Designing a minibinder against a Domibacillus DUF3942 domain-containing protein

The surface covered by the binder was largely helical, with a nonpolar patch of methionine and leucine among polar side chains, many of them acidic and a few basic. It belonged to the target, a DUF3942 domain-containing protein from Domibacillus, and the 75-residue minibinder lay against it with helices 1 and 3.

Target sequence: MEEWKSLLVERVSNIITSKRTTNFEEAALLFEMRFNMLTTEIVEKDASVIKIDRYDGKGASFSILHYQLDLLKTDKAIEVRIGTESNLETIAEVRFENGFAVVEVNTVNKKHYLSEKSIDALFKKAFSVLTKE

Starting binder sequence: DEEREEDREVRRLARIAFRILDRAYRAGTPLSDDDERRIYHLKRRIRDILYSNGNYRLFRFIRFLFLYQYDRVNR

The predicted pose of the binder on its target:
């Protein structure tokens, strides 16, 4: 497939996913789906190092070993926090703006559509310590 | 309660189906007939649970996610 066509498909797909994600439960499910897909091979080796927790529509936690990415629903946004259970840092927020789910990453102050790509980037950040050489 | 248990069951069923799709995608192979049957039944069970609770929008969202991944595997 030609590169521009591939990029077009990717960008339109990101927009569609963002438009279709309208509340915390749908966003959390999207994060969970991406986490499950990213951890498939790890689960095949040892499922006990993977943990998913949900907190009654207000929170979610996705863990590999003792590192985690957490979602916390607030009145205004969904906070994305990463780190360990005792030391979590908010790195991004998900907001629902103009009919789209958007992610604002704190360190770059840029908005992206909430999508598979932006979620994978957040998980990459959360678990980067496990991938450093 | 029963609603929370049903939500957990929906997520469990979805997890199984998406892992089948991811495995096929990583292998670069089309879904086997067995895998297609498993995904069909998993999707049907998810639908039945969610429809019994009036959760039509959530099922349509999950179906959207399945169709997207299904296309990537088979095309």

All structures were computed, and the binding effects estimated from them were not tested by experiment. Each design was made by mutating the incumbent, the best binder up to that point, and was compared with it.

1. The first design changed F to T at position 64 and R to Q at position 72, both in helix 3. F64 had rested on target I16, T17 and R20, while R72 had formed a salt bridge with target E116, close to the like-charged R34. The pair was predicted to impair binding and was dropped. The binder could not be placed reliably; loss of aromatic packing or of the salt bridge may have been responsible.

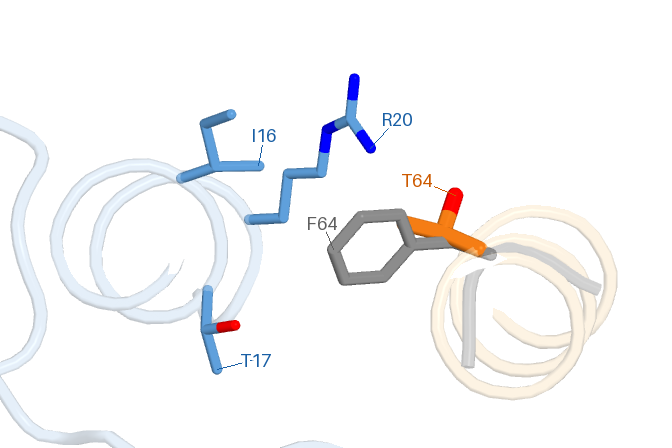
F to T at position 64 beside target I16, T17 and R20, with the old side chain gray, the new one orange and target residues blue. Throughout, dashed lines are the polar contacts of just the one model drawn; the text goes by what most predictions agree on, which may be fewer bonds.

2. The mutations were R to Y at position 26 in helix 1 and I to F at position 62 in helix 3. R26 had hydrogen-bonded to the backbone of target M37, and I62 had touched target L29. Predicted binding was reduced. No dependable structure emerged, but either ring might have fitted poorly in its new site.

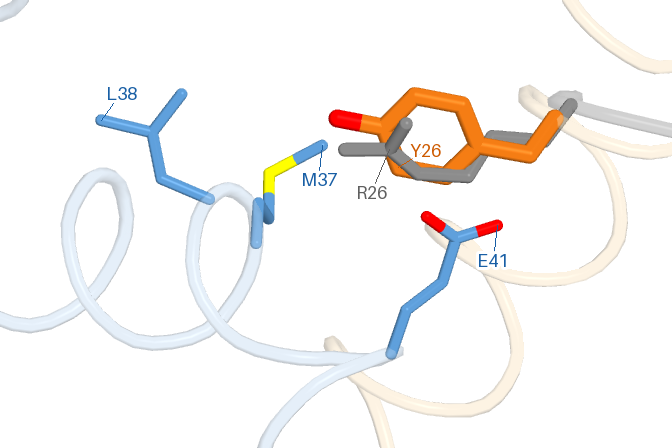
R to Y at position 26, overlaid on the incumbent's pose, with target M37, L38 and E41.

3. This design combined R to E at position 4 in helix 1 with F to L at position 61 in helix 3. R4 had paired with target D56, and F61 had nestled among target R20, T21, E26 and L29. It was a poorer predicted binder, and its placement was uncertain. Glutamate could have repelled D56, and leucine could have underfilled the space left by the ring.

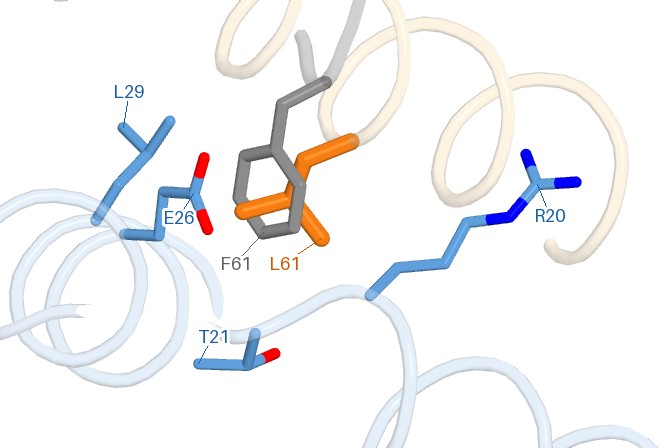
F to L at position 61, with target R20, T21, E26 and L29.

4. Next came R to V at position 26 and R to E at position 72, replacing the arginines that had reached the target's M37 backbone and E116, respectively. The combination was predicted to be deleterious. The new contacts could not be established, though valine has no side-chain hydrogen-bond donor and glutamate might have repelled E116.

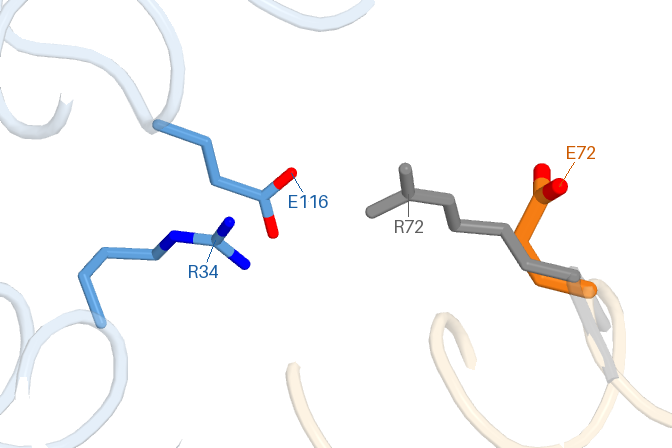
R to E at position 72, overlaid on the incumbent's pose, with target R34 and E116.

5. A single mutation, R to H at position 19, altered a helix 1 residue that had lain against target V43. It was predicted to be roughly neutral, so the starting binder remained the incumbent. Histidine only grazed target T40 and E44, suggesting that the V43 contact contributed little in this background.

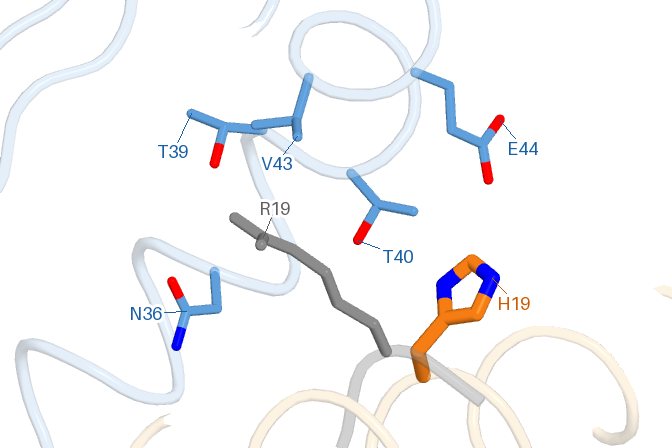
R to H at position 19, with target N36, T39, T40, V43 and E44.

6. R to W at position 4 accompanied R to H at position 26. These arginines had supplied the salt bridge to target D56 and the hydrogen bond to the target's M37 backbone. Predicted binding was reduced, with no trustworthy arrangement of the complex. Removing two positive charges beside acidic target residues was a plausible cause.

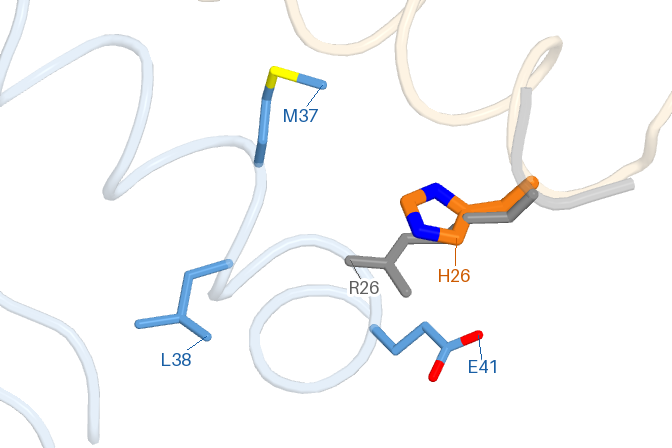
R to H at position 26, with target M37, L38 and E41.

7. R to Y at position 26 returned, now with R to H at position 72. The original residues had engaged the target's M37 backbone and E116. These mutations were predicted to impair binding. Modelling left the pose unresolved, but neither tyrosine nor a mostly uncharged histidine was likely to reproduce arginine's combination of reach and charge.

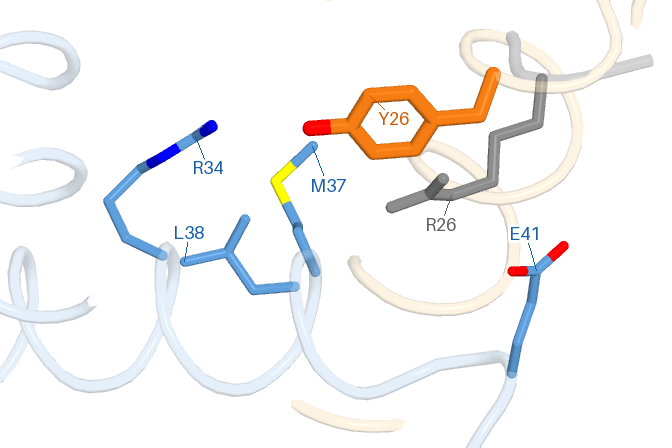
R to Y at position 26, overlaid on the incumbent's pose, with target R34, M37, L38 and E41.

8. The mutation Y to R at position 68 replaced a helix 3 ring that had leaned on target S13 and E116. Predicted binding was greatly improved, and this design became the incumbent. R68 still touched S13, but it also hydrogen-bonded to that residue's backbone and to target T17, and formed a salt bridge with E116. A cation with several hydrogen-bond donors apparently suited this polar site much better than an aromatic ring.

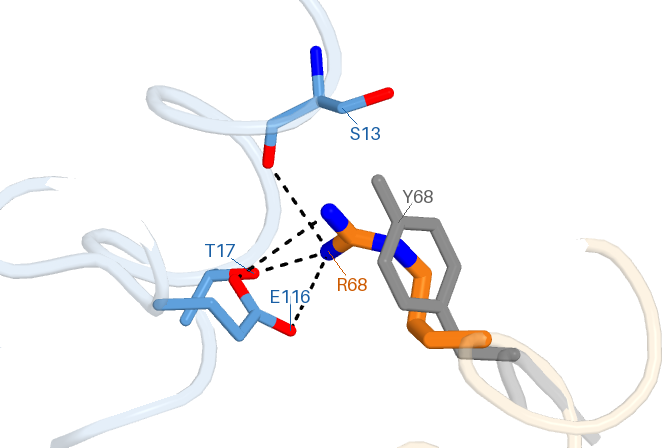
Y to R at position 68, with target S13, T17 and E116.

9. At the start of helix 1, E to R at position 2 and E to R at position 3 reversed two charges that had made no persistent contact with the target. The pair was predicted to be beneficial and was carried forward. Neither arginine settled against the target, so direct contacts did not explain the gain. Longer-range attraction to the acidic surface was one possibility.

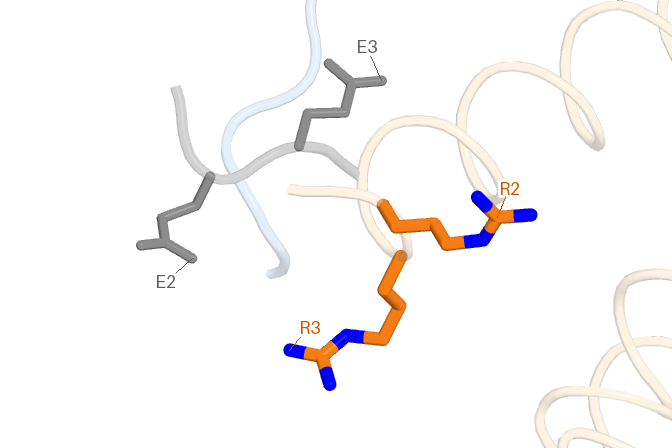
E to R at positions 2 and 3, with the previous binder overlaid on the new pose and no target residue near enough to draw.

10. A to L at position 14 and R to E at position 15 altered neighbors in helix 1. A14 had touched target M33; R15 had formed a salt bridge with target E32 and met target N36 through packing and a backbone hydrogen bond. The result was a much poorer predicted binder that could not be positioned with confidence. Leucine may have crowded M33, or glutamate may have repelled E32.

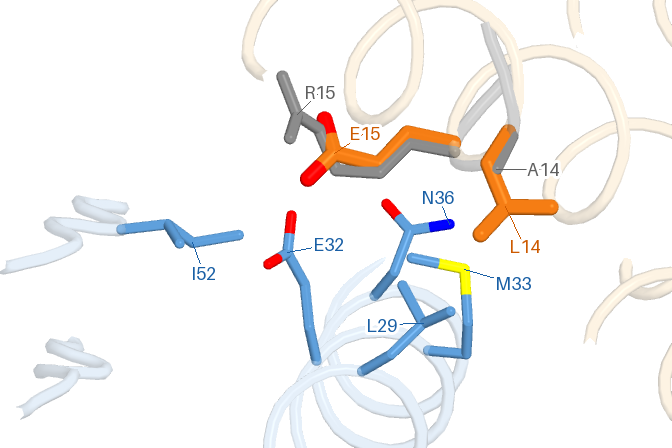
A to L at position 14 and R to E at position 15, overlaid on the incumbent's pose, with target L29, E32, M33, N36 and I52.

11. R to E at position 15 was then combined with R to I at position 26. In the incumbent, these arginines had formed salt bridges with target E32 and E41, respectively. The mutations were predicted to be strongly deleterious. No reliable complex was obtained, but neither replacement could pair with a glutamate, which probably mattered.

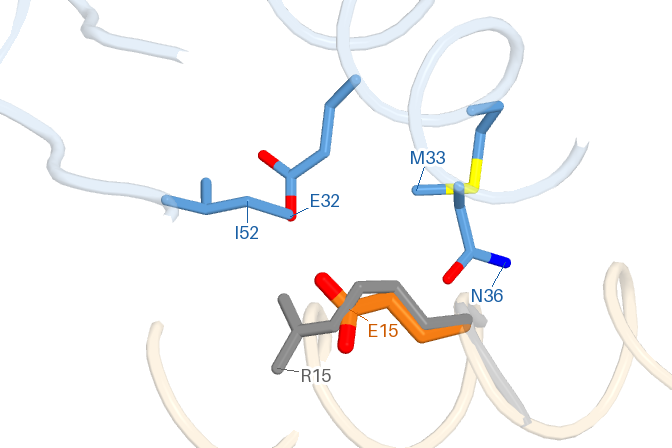
R to E at position 15, overlaid on the incumbent's pose, with target E32, M33, N36 and I52.

12. R to L at position 19 replaced an arginine that by now hydrogen-bonded to target N36 and lay along N36, T40 and V43. It was predicted to impair binding. Leucine touched only T40, while binder A14 lost target M33 and binder R15 lost its E32 salt bridge and N36 backbone hydrogen bond. Histidine may have been tolerated earlier because it was polar, or because R19 had been less engaged in that background.

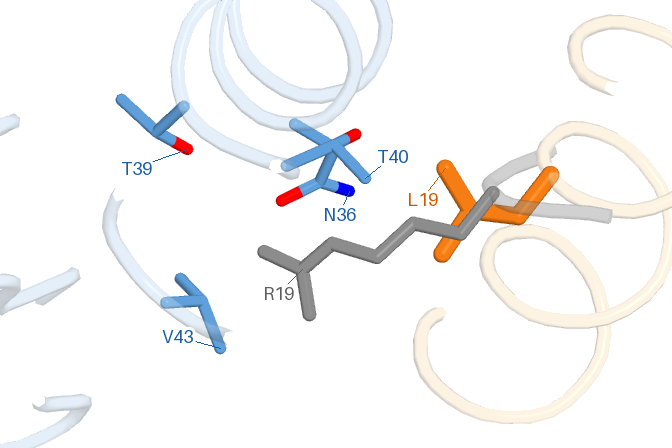
R to L at position 19, with target N36, T39, T40 and V43.

13. Helix 3 received R to A at position 57 and F to Q at position 61. R57 had hydrogen-bonded to target T22 and paired with E26, and F61 had covered target R20, T21, E26 and L29. Predicted binding was sharply reduced, and the binder's position was ill defined. Removing both polar links and aromatic packing probably left this region poorly anchored.

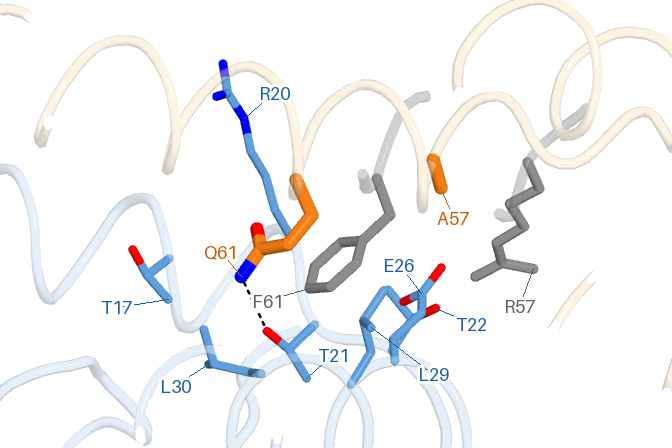
R to A at position 57 and F to Q at position 61, with target T17, R20, T21, T22, E26, L29 and L30.

14. This design carried R to T at position 26 and, in helix 3, R to W at position 60. R26 had paired with target E41, whereas R60 had only brushed target R20. It was a far poorer predicted binder. Threonine scarcely reached E41, tryptophan found no lasting partner, and binder R15 lost its backbone hydrogen bond to target N36. The missing salt bridge was a likely contributor, although the two mutations were not separated.

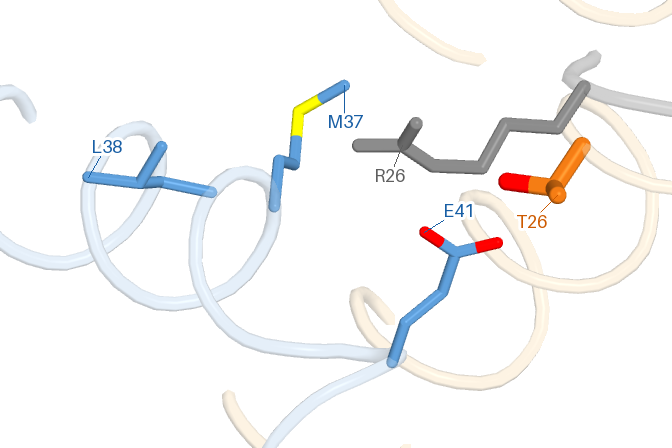
R to T at position 26, with target M37, L38 and E41.

15. R to L at position 19 was joined by D to A at position 22, a turn further along helix 1. R19 had contacted target N36, T40 and V43; D22 had touched target M37 and hydrogen-bonded to T40. Together they were predicted to be deleterious. L19 lay against N36, and A22 against M37 and T40. Despite some new contacts elsewhere, binder R11 and R15 lost their salt bridges to target E32. Since leucine alone had also been unfavorable, alanine's role remained unclear.

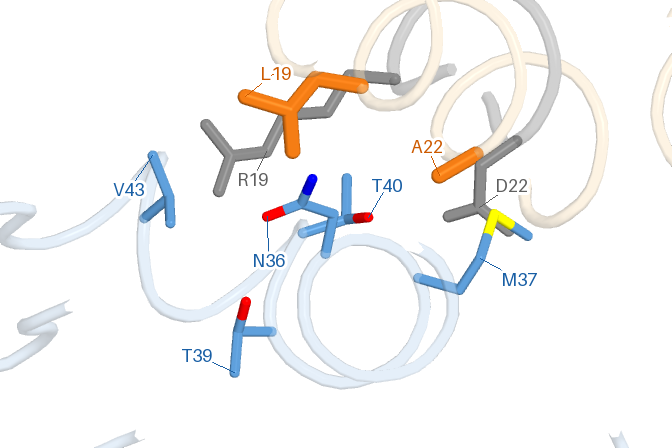
R to L at position 19 and D to A at position 22, with target N36, M37, T39, T40 and V43.

16. Helix 1 received F to M at position 18 and D to E at position 22. F18 had covered target M33 and M37, and D22 had contacted M37 and T40. The pair was predicted to improve binding, giving a new incumbent. M18 kept both methionine contacts, E22 kept M37 but not the T40 hydrogen bond, and binder R15 gained packing against target E32. Flexible methionine may have fitted the nonpolar patch better, but neither mutation could be credited alone.

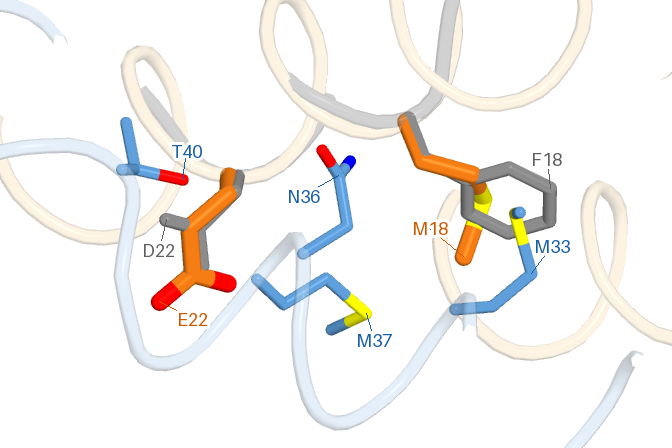
F to M at position 18 and D to E at position 22, with target M33, N36, M37 and T40.

17. Y to E at position 25 altered a helix 1 residue with no consistent target contact. Predicted binding was greatly reduced. Glutamate just brushed target M37, and binder R15 lost its packing against target M33 and its backbone hydrogen bond to N36. Local contacts hardly explained so large an effect; added negative charge or disturbed packing within the binder might have caused it.

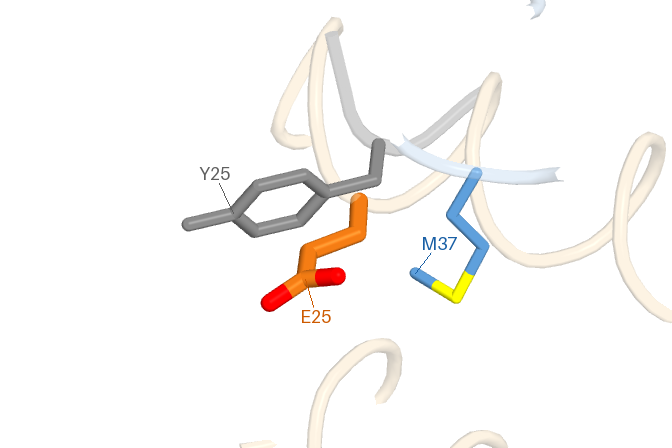
Y to E at position 25, with target M37.

18. R to S at position 26 came with Q to N at position 69 in helix 3. R26 had hydrogen-bonded to the target's M37 backbone and both packed and paired with E41, while Q69 had touched M37. The mutations were predicted to impair binding severely. N69 retained M37, but serine made no stable contact, and binder R11 and R15 lost some packing. This pointed toward position 26 without proving it responsible.

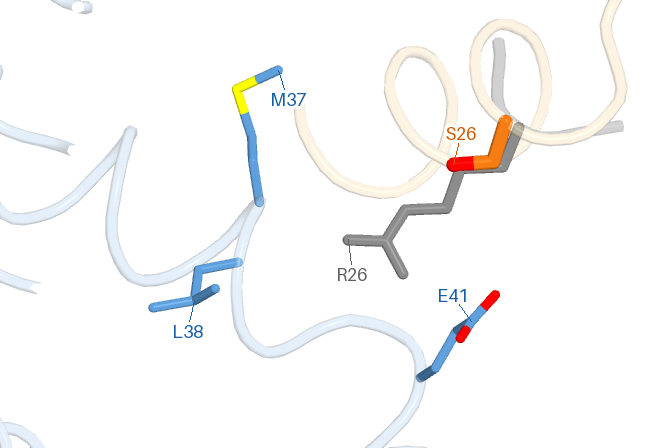
R to S at position 26, with target M37, L38 and E41.

19. F to L at position 61 was combined with R to Q at position 68. F61 had sat among target R20, T21, E26, L29 and L30, and R68 had bonded to target S13, T17 and E116. This was a poorer predicted binder. Leucine retained only E26, and glutamine merely skimmed arginine's former partners. Binder L58 gained packing against target E26 and L29, apparently too little to compensate.

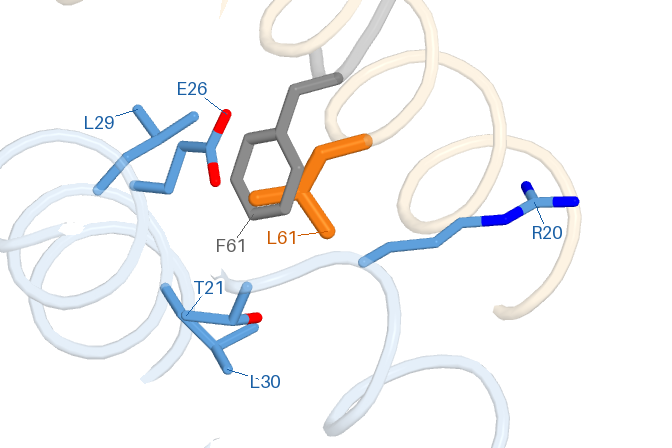
F to L at position 61, with target R20, T21, E26, L29 and L30.

The best overall was design 16, a far better predicted binder than the start, with a confidently modelled interface. It carried E to R at positions 2 and 3, F to M at position 18, D to E at position 22 and Y to R at position 68.

Final binder sequence: DRRREEDREVRRLARIAMRILERAYRAGTPLSDDDERRIYHLKRRIRDILYSNGNYRLFRFIRFLFLRQYDRVNR

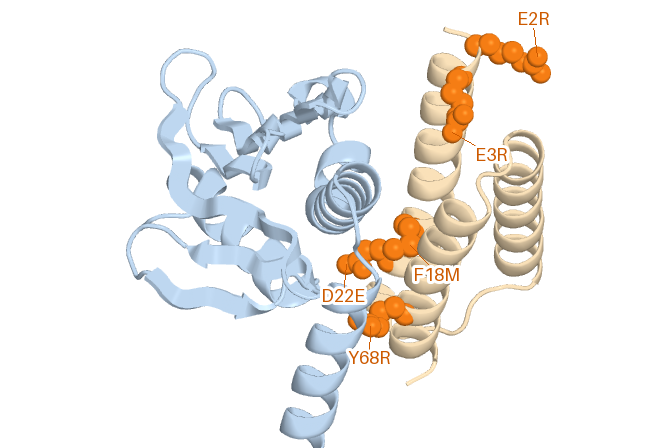
The whole final complex, with the target pale blue, the binder pale orange and the side chains that differ from the start as orange spheres.

The predictions favored a nonpolar center bordered by arginines. On helix 1, small A14 met target M33, and flexible M18 covered M33 and M37, with binder E22 alongside. On helix 3, aromatic F61 and F64 spread over the target from I16 to L30, while aliphatic I62 and L65 met target L29 and L30.

Around that center, the clearest preference was for arginine at position 68, facing target S13, T17 and E116. Binder R4 paired with target D56, R11 and R15 with E32, R23 with E44, R26 with E41, and R57 with E26, while binder R19 hydrogen-bonded to target N36. Arginines at positions 2 and 3 were favored together even without steady contact.

The predictions disfavored leucine at position 19 and glutamate at position 25. They also disfavored every design that replaced binder R4, R15, R26, F61 or R72, although those mutations always came with a second one. Overall, they favored keeping the aromatic packing at positions 61 and 64 and presenting long, positively charged side chains to the target's acidic residues.